A minibinder against adenylate kinase from Crateriforma conspicua

The target, Crateriforma conspicua adenylate kinase: MNASNRRGVDHNDAPVFRIVFIGPPGAGKGTQCRRLSERLSIPHLSTGEMLRATKDGSEVGALVASHIDGGRLAPDDLVMKILTRRLEKADCSSGYLLDGFPRNVQQARLMDDYLSSQDEQLTHVISLCVPQEILIERLARRAETEDRDDDTDETIRVRLEIFESQTRPVLDYYRQSGILTDVDGTGTMDEVSQRLLACVV

The starting binder, 86 residues long: MSLALQEALFQLAQRIVRPLQRFKRRYPGVLDGDDDDASEESESESEEVAGVSPAIRRRARRARRLARRIMLPLVRAQLAGAAYDQ

A model of the two together, with the target as the first chain:
């Protein structure tokens, strides 16, 4: 094929990266998202950014007003509307890396519907895979260096089980549509960064 | 915020918004252009608009503001749920 991993990338246009990044706690997701987004020159859109966008309530107010005109007033719809309005900003024209969204299958469907209405699609969905015992070791090591009481082995295992149960349906959704790539998250940060870059370049 | 509270707030917001949607369908334009901002504060509303009294328009605008006040914490709770996964 060509240098692109996806046939959806137009030969006549600059590369566009519309990436969903999924990974459990302890996998190094934050660091890897920052590295990849910097290498691709695209915004890293995290939950923190979305929380800051709703700080004064004006964005939610505009959405409620719009939904009174005929929209459906459901939390997933409003969350995804906030996200899609962010995606319309000029800095997202070459793409974006979504970290923490979609969080459930309804949100994944809403994202696909939005992109389809713009004659667009996600280019990559990446699942960073790390064996549970490695995640536990990494999280326990973090607890020692940061003096965290909430990072006991038992608490860590519960958090990982919750993540897996909540994330599995989203992964199945993307796997069924054929867009999901599982990436080995073991090894050094640099080794994982290289694998991630290879998936999208 | 608990999932039970989130569901209760969602149901409350729905009870407020559904009548507003019906109101806008029946009286198109009555709430248009008066924005969410300061229009209601002007107190220059002795005049009917499209056959709807000022009192009814004030109630509709208040209901709209209430829906926004209910939905804000709900949306932020949804956004914050992902933050706990970090």
């Amino acid at each position: 094929m060509n240098a692109s991993n996806r046939r959806g990338v137009d030969h006549n246009d600059a590369p566009v990266f519309r990436i969903v990044f999924i990974g459990p706690p302890g996998a190094g997701k934050g660091t890897q998202c920052r590295r990849l987004s910097e290498r691709l020159s695209i915004p890293h859109l995290s939950t923190g950014e979305m929380l800051r966008a709703t700080k004064d309530g004006s964005e939610v107010g505009a959405l409620v007003a719009s939904h009174i005109d005929g929209g459906r007033l459901a939390p997933d719809d409003l969350v995804m509307k906030i996200l899609t309005r962010r995606l319309e900003k000029a800095d997202c024209s070459s793409g974006y890396l979504l970290d923490g969204f979609p969080r459930n299958v309804q949100q994944a469907r809403l994202m696909d519907d939005y992109l389809s209405s713009q004659d667009e699609q996600l280019t990559h969905v990446i699942s960073l895979c790390v064996p549970q015992e490695i995640l536990i070791e990494r999280l326990a090591r973090r607890a020692e260096t940061e003096d965290r009481d909430d990072d006991t082995d038992e608490t860590i295992r519960v958090r990982l089980e919750i993540f897996e149960s909540q994330t599995r349906p989203v992964l199945d959704y993307y796997r069924q549509s054929g867009i999901l790539t599982d990436v080995d998250g073991t090894g050094t940060m640099d080794e994982v960064s290289q694998r991630l870059l290879a998936c999208v370049v | 915020m608990s999932l039970a509270l989130q569901e209760a707030l969602f149901q409350l917001a729905q009870r407020i918004v559904r009548p507003l949607q019906r109101f806008k369908r029946r009286y198109p334009g009555v709430l248009d252009g008066d924005d969410d901002d300061a229009s209601e504060e002007s107190e220059s509303e002795s005049e009917e608009v499209a056959g709807v009294s000022p009192a009814i328009r004030r109630r509709a605008r208040r209901a709209r503001r209430l829906a926004r006040r209910i939905m804000l914490p709900l949306v932020r709770a949804q956004l914050a749920g992902a933050a706990y996964d970090q």

The site centres on a nonpolar stretch of the target comprising Val64, Ile68, Leu73, Pro75 and Leu78, with Met50, Leu51 and Phe101 offering further hydrophobic surface. Its polar residues include Thr54, Asp69 and Arg103. The binder meets it with its first and third helices. All structures and binding effects described here are computed rather than measured, and may be mistaken. Each trial edits the template, meaning the best design so far.

Trial 1. With Q21M/P73L/Y84R, the modelled interface improves. Binder Gln21 hydrogen-bonds to the backbone of target His67 and Gly71 and rests against Ile68, whereas methionine simply lies on Gly71. Binder Arg84 forms a salt bridge to target Asp150, where tyrosine had no steady partner, and binder position 73 makes no lasting contact in either form. The new charge pair may contribute, but the whole binder also shifts, so no single edit can take the credit. All three enter the template.

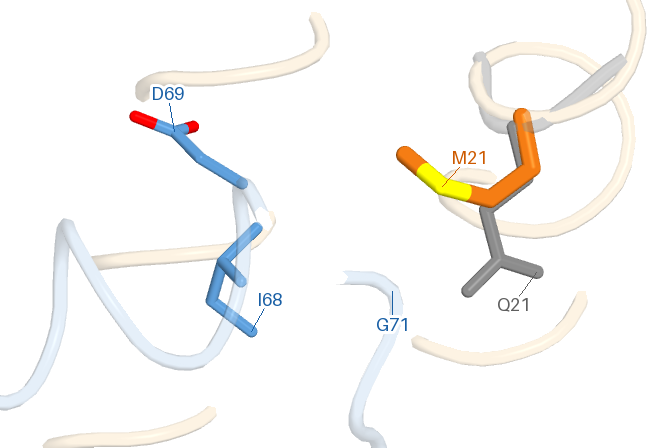
Q21M near target Ile68, Asp69 and Gly71, with the old binder laid onto the new pose, the old side chain gray, the new one orange and target residues blue. Each close-up shows one of several predicted models, with close polar atoms joined by dashes; the text follows the consensus of the predictions, so the two can differ.

Trial 2. V17F/V75T/Q78F is expected to hurt. In the template, binder Val17 touches target Ile68 and Leu73, binder Val75 meets target Leu78 and Val79, and binder Gln78 hydrogen-bonds to target Asp76, Gln107 and Arg103. The variant cannot be placed reliably, so its contacts are unknown. Crowding by the rings, or a hydroxyl on nonpolar surface, may be responsible. The edits are dropped.

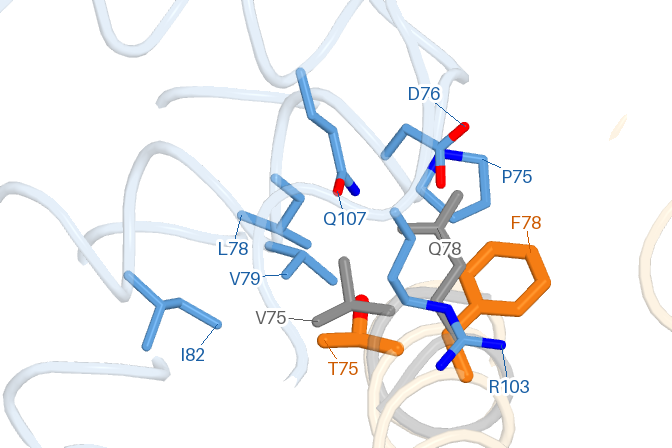
Q78F and V75T with target Pro75, Asp76, Leu78, Val79 and Gln107.

Trial 3. A82S leaves the modelled interface about the same. Like alanine, serine sits against target Thr47 and Arg103, and it adds a hydrogen bond to the arginine. That bond perhaps only repays the cost of taking the hydroxyl out of water. The template keeps alanine.

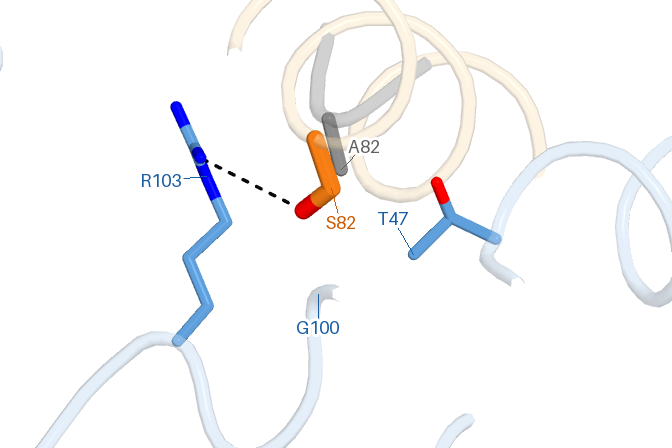
A82S beside target Thr47, Gly100 and Arg103.

Trial 4. R76Q is expected to help. Glutamine preserves arginine's contacts with target Leu51 and Thr54, including a hydrogen bond to the threonine, while giving up another to its backbone. Elsewhere, binder Val17 reaches target Gly71. A neutral amide may suit this partly nonpolar spot better than a charged group does. The edit is carried forward.

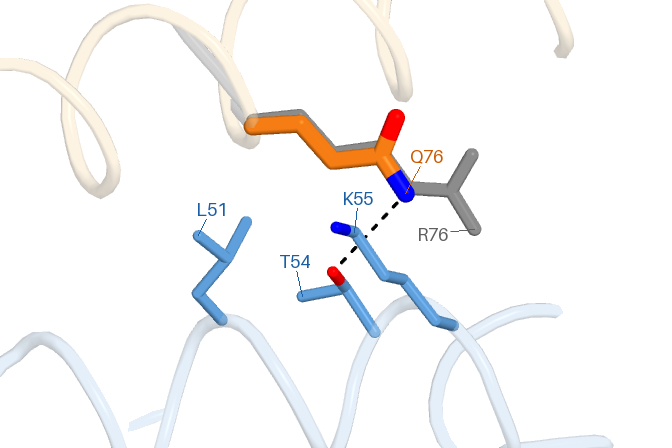
R76Q with target Leu51, Thr54 and Lys55.

Trial 5. Little predicted change follows M21A/R84F/Q86N. Binder Ala21 falls short of target Gly71, binder Phe84 loses the salt bridge to target Asp150 and a backbone hydrogen bond to Arg159, and binder Asn86 lacks glutamine's bond to target Asp99. New contacts, from binder Gln78 to target Gln107 and binder Asp85 to target Phe163, may compensate, or the lost ones may be worth little. The template stands.

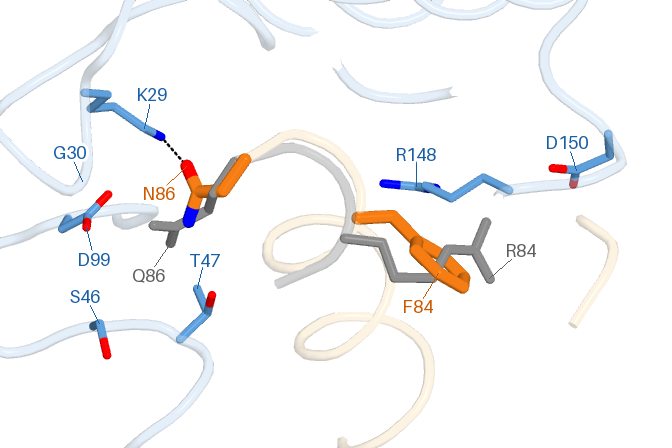
Q86N and R84F among target Lys29, Thr47, Asp99 and Asp150.

Trial 6. The modelled interface deteriorates with M21V/Q76E. The shorter binder Val21 only grazes target Gly71, and binder Glu76 stays against target Leu51 and Thr54 but loses the hydrogen bond. A new salt bridge from binder Lys24 to target Asp69 evidently does not make up the difference. This trial alone cannot divide the blame, and neither edit is kept.

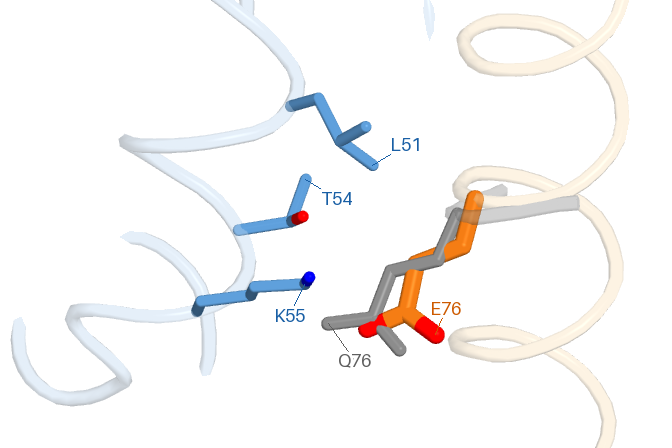
Q76E beside target Leu51, Thr54 and Lys55.

Trial 7. A13L/R64K/R84F is expected to make little difference. Binder Leu13 settles on target Leu73, which alanine scarcely reaches, while binder position 64 remains peripheral. Binder Phe84 again forfeits the links to target Asp150 and Arg159. Added packing may be offsetting lost polar contacts, though the effects cannot be separated. The template is unchanged.

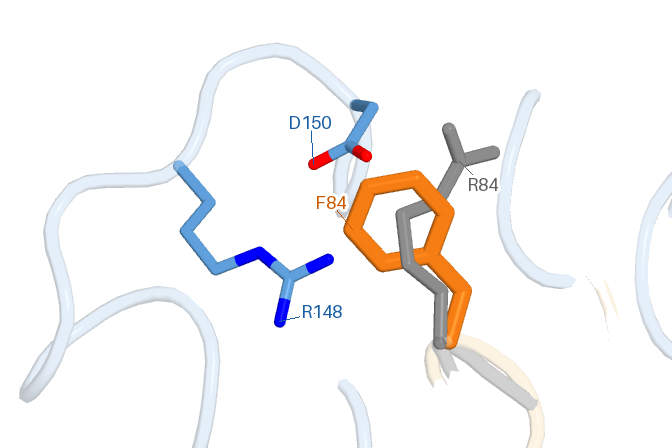
R84F near target Arg148 and Asp150.

Trial 8. On its own, Q76E is expected to hurt. Glutamate retains target Leu51 but loses both the packing and the hydrogen bond at Thr54. Nearly identical to glutamine in shape, it is charged and lacks the amide's hydrogen-bond donor. Since arginine also fares worse than glutamine, the position seems to prefer a neutral polar group. Binder Gln76 stays.

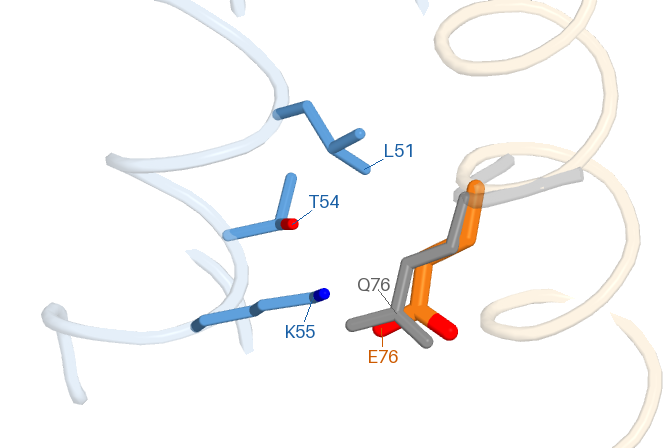
The single edit Q76E with target Leu51, Thr54 and Lys55.

Trial 9. F10M improves the modelled interface. Both side chains lie against target Leu73 and Pro75, so the local contacts do not explain the gain. Small adjustments elsewhere may matter: binder Met71 now touches target His67, and binder Gln78 hydrogen-bonds to target Gln107. Met10 joins the template.

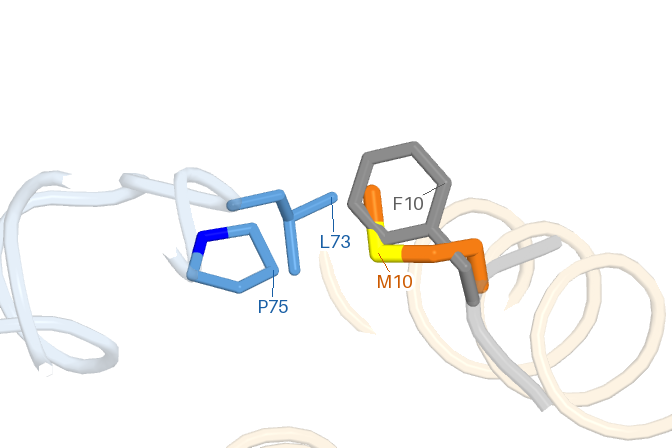
F10M against target Leu73 and Pro75.

Trial 10. Together, A13L/Q78L are expected to help. Binder Leu13 turns a glancing contact with target Leu73 into a full one. Binder Leu78 exchanges glutamine's hydrogen bonds to target Asp76 and Gln107 for packing against Pro75 and Asp76, and binder Val75 also reaches that proline. Fuller burial of the target's nonpolar surface is a plausible cause, although neither edit is tested alone. Both are carried forward.

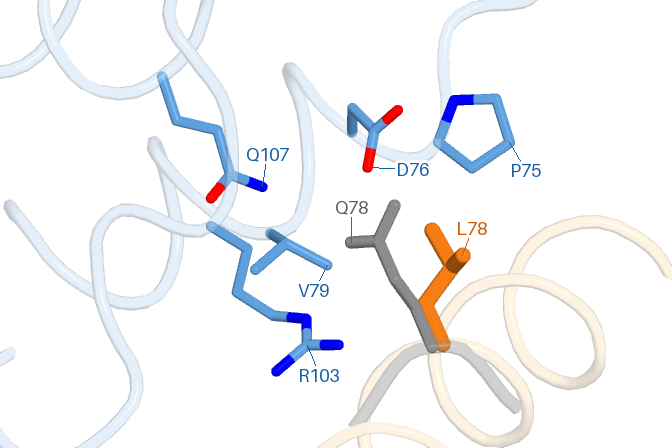
Q78L among target Pro75, Asp76, Val79, Arg103 and Gln107.

Trial 11. Under A67Y/L78V, the modelled interface deteriorates sharply. Binder Tyr67 keeps alanine's contact with target Ile68 and adds a hydrogen bond to the Arg72 backbone. Binder Val78, however, leaves target Pro75 and Asp76 and merely brushes Val79. The salt bridge to target Asp69 also passes from binder Arg68 to Lys24. Lost reach at one position, excess bulk at the other, or both could explain the result. The template remains as it was.

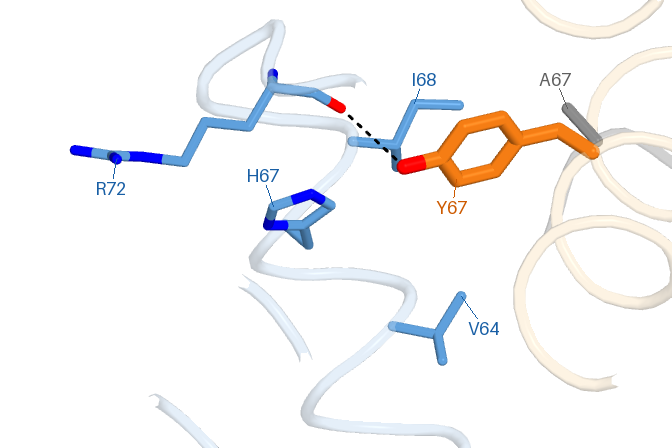
A67Y with target Val64, His67, Ile68 and Arg72.

Trial 12. L13F is expected to hurt. The ring touches target Ile68 as well as Leu73, but binder Met10 and Gln14 lose their hold on that leucine, and binder Val17 parts from target Gly71. The larger side chain appears to gain contact at its neighbours' expense. Leucine is retained.

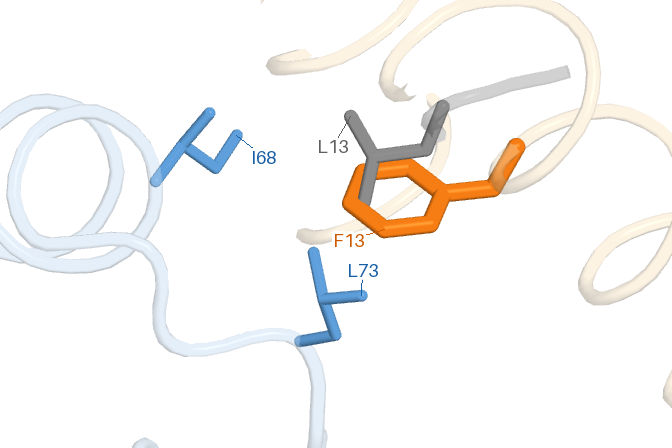
L13F beside target Ile68 and Leu73.

Trial 13. With L74I, the modelled interface holds roughly level. Either isomer rests on target Pro75. Some contacts elsewhere lapse, including that of binder Met71 with target His67, at no apparent cost. The change in branching seems tolerated, but it is not adopted.

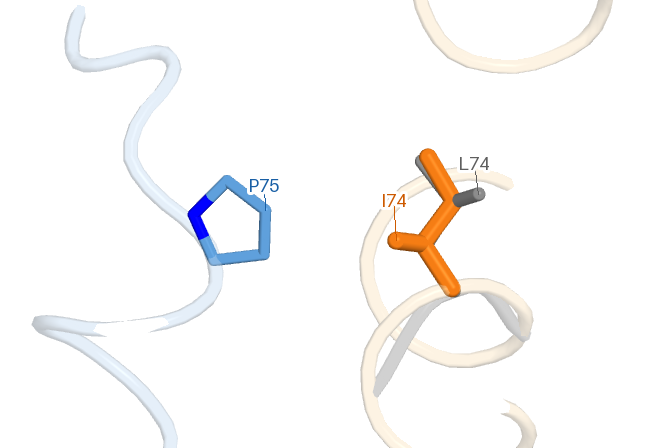
L74I against target Pro75.

Trial 14. M71Y makes the modelled interface deteriorate. Binder Met71 nestles among target Val64, His67, Ile68, Leu73, Pro75 and Leu78. Tyrosine adds hydrogen bonds to target His67 and the Ala74 backbone but loses Leu73, while binder Val17, Val75 and Leu78 also give up packing. A flexible chain probably fits this hollow better than a rigid ring. The template keeps methionine.

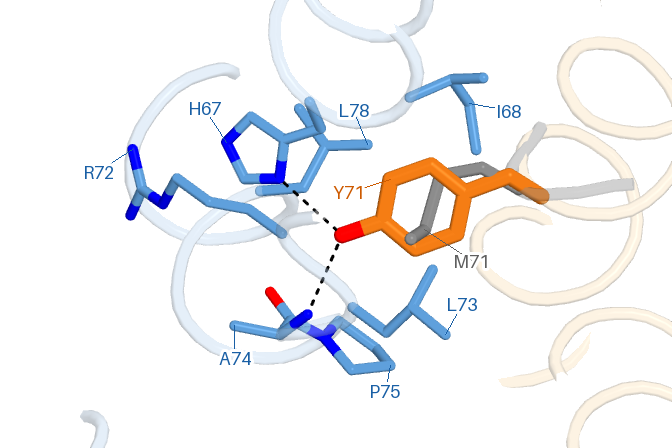
M71Y among target His67, Ile68, Leu73, Ala74, Pro75 and Leu78.

Trial 15. The reversal M10F is expected neither to help nor to hurt. Phenylalanine covers target Leu73 and Pro75 just as methionine does. The advantage seen in trial 9 may therefore depend on the surroundings, which now include binder Leu13 and Leu78. Met10 remains.

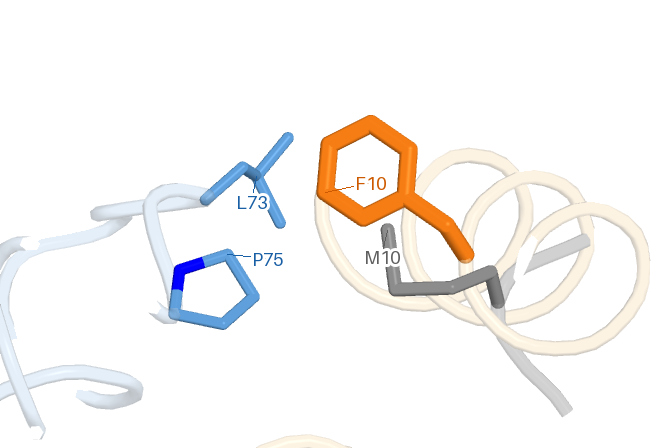
M10F with target Leu73 and Pro75.

The best design is the template from trial 10, carrying F10M/A13L/Q21M/P73L/R76Q/Q78L/Y84R. Its interface is modelled with confidence and is predicted to be far better than the starting one.

Its sequence: MSLALQEALMQLLQRIVRPLMRFKRRYPGVLDGDDDDASEESESESEEVAGVSPAIRRRARRARRLARRIMLLLVQALLAGAARDQ

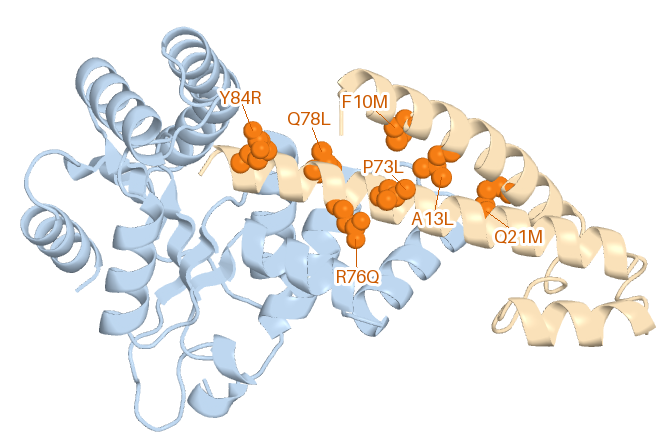
The final complex, with the target pale blue, the binder pale orange and side chains that differ from the start as orange spheres.

The predictions favor close nonpolar coverage of the target from Val64 to Val79, especially Leu73 and Pro75. On the binder's third helix, this means flexible Met71 at the centre, supported by Val75, Leu78 and leucine or isoleucine at 74. On its first helix, it means methionine or phenylalanine at 10, with Leu13 and Val17. Binder position 76 does best with neutral glutamine facing target Thr54, while the evidence that binder Met21 and Arg84 are needed is weaker.

The predictions disfavor a charge of either sign at binder position 76, phenylalanine at 13 and tyrosine at 71, as well as V17F/V75T/Q78F and especially A67Y/L78V. On this surface, an extra hydrogen bond is not expected to pay for disturbed packing.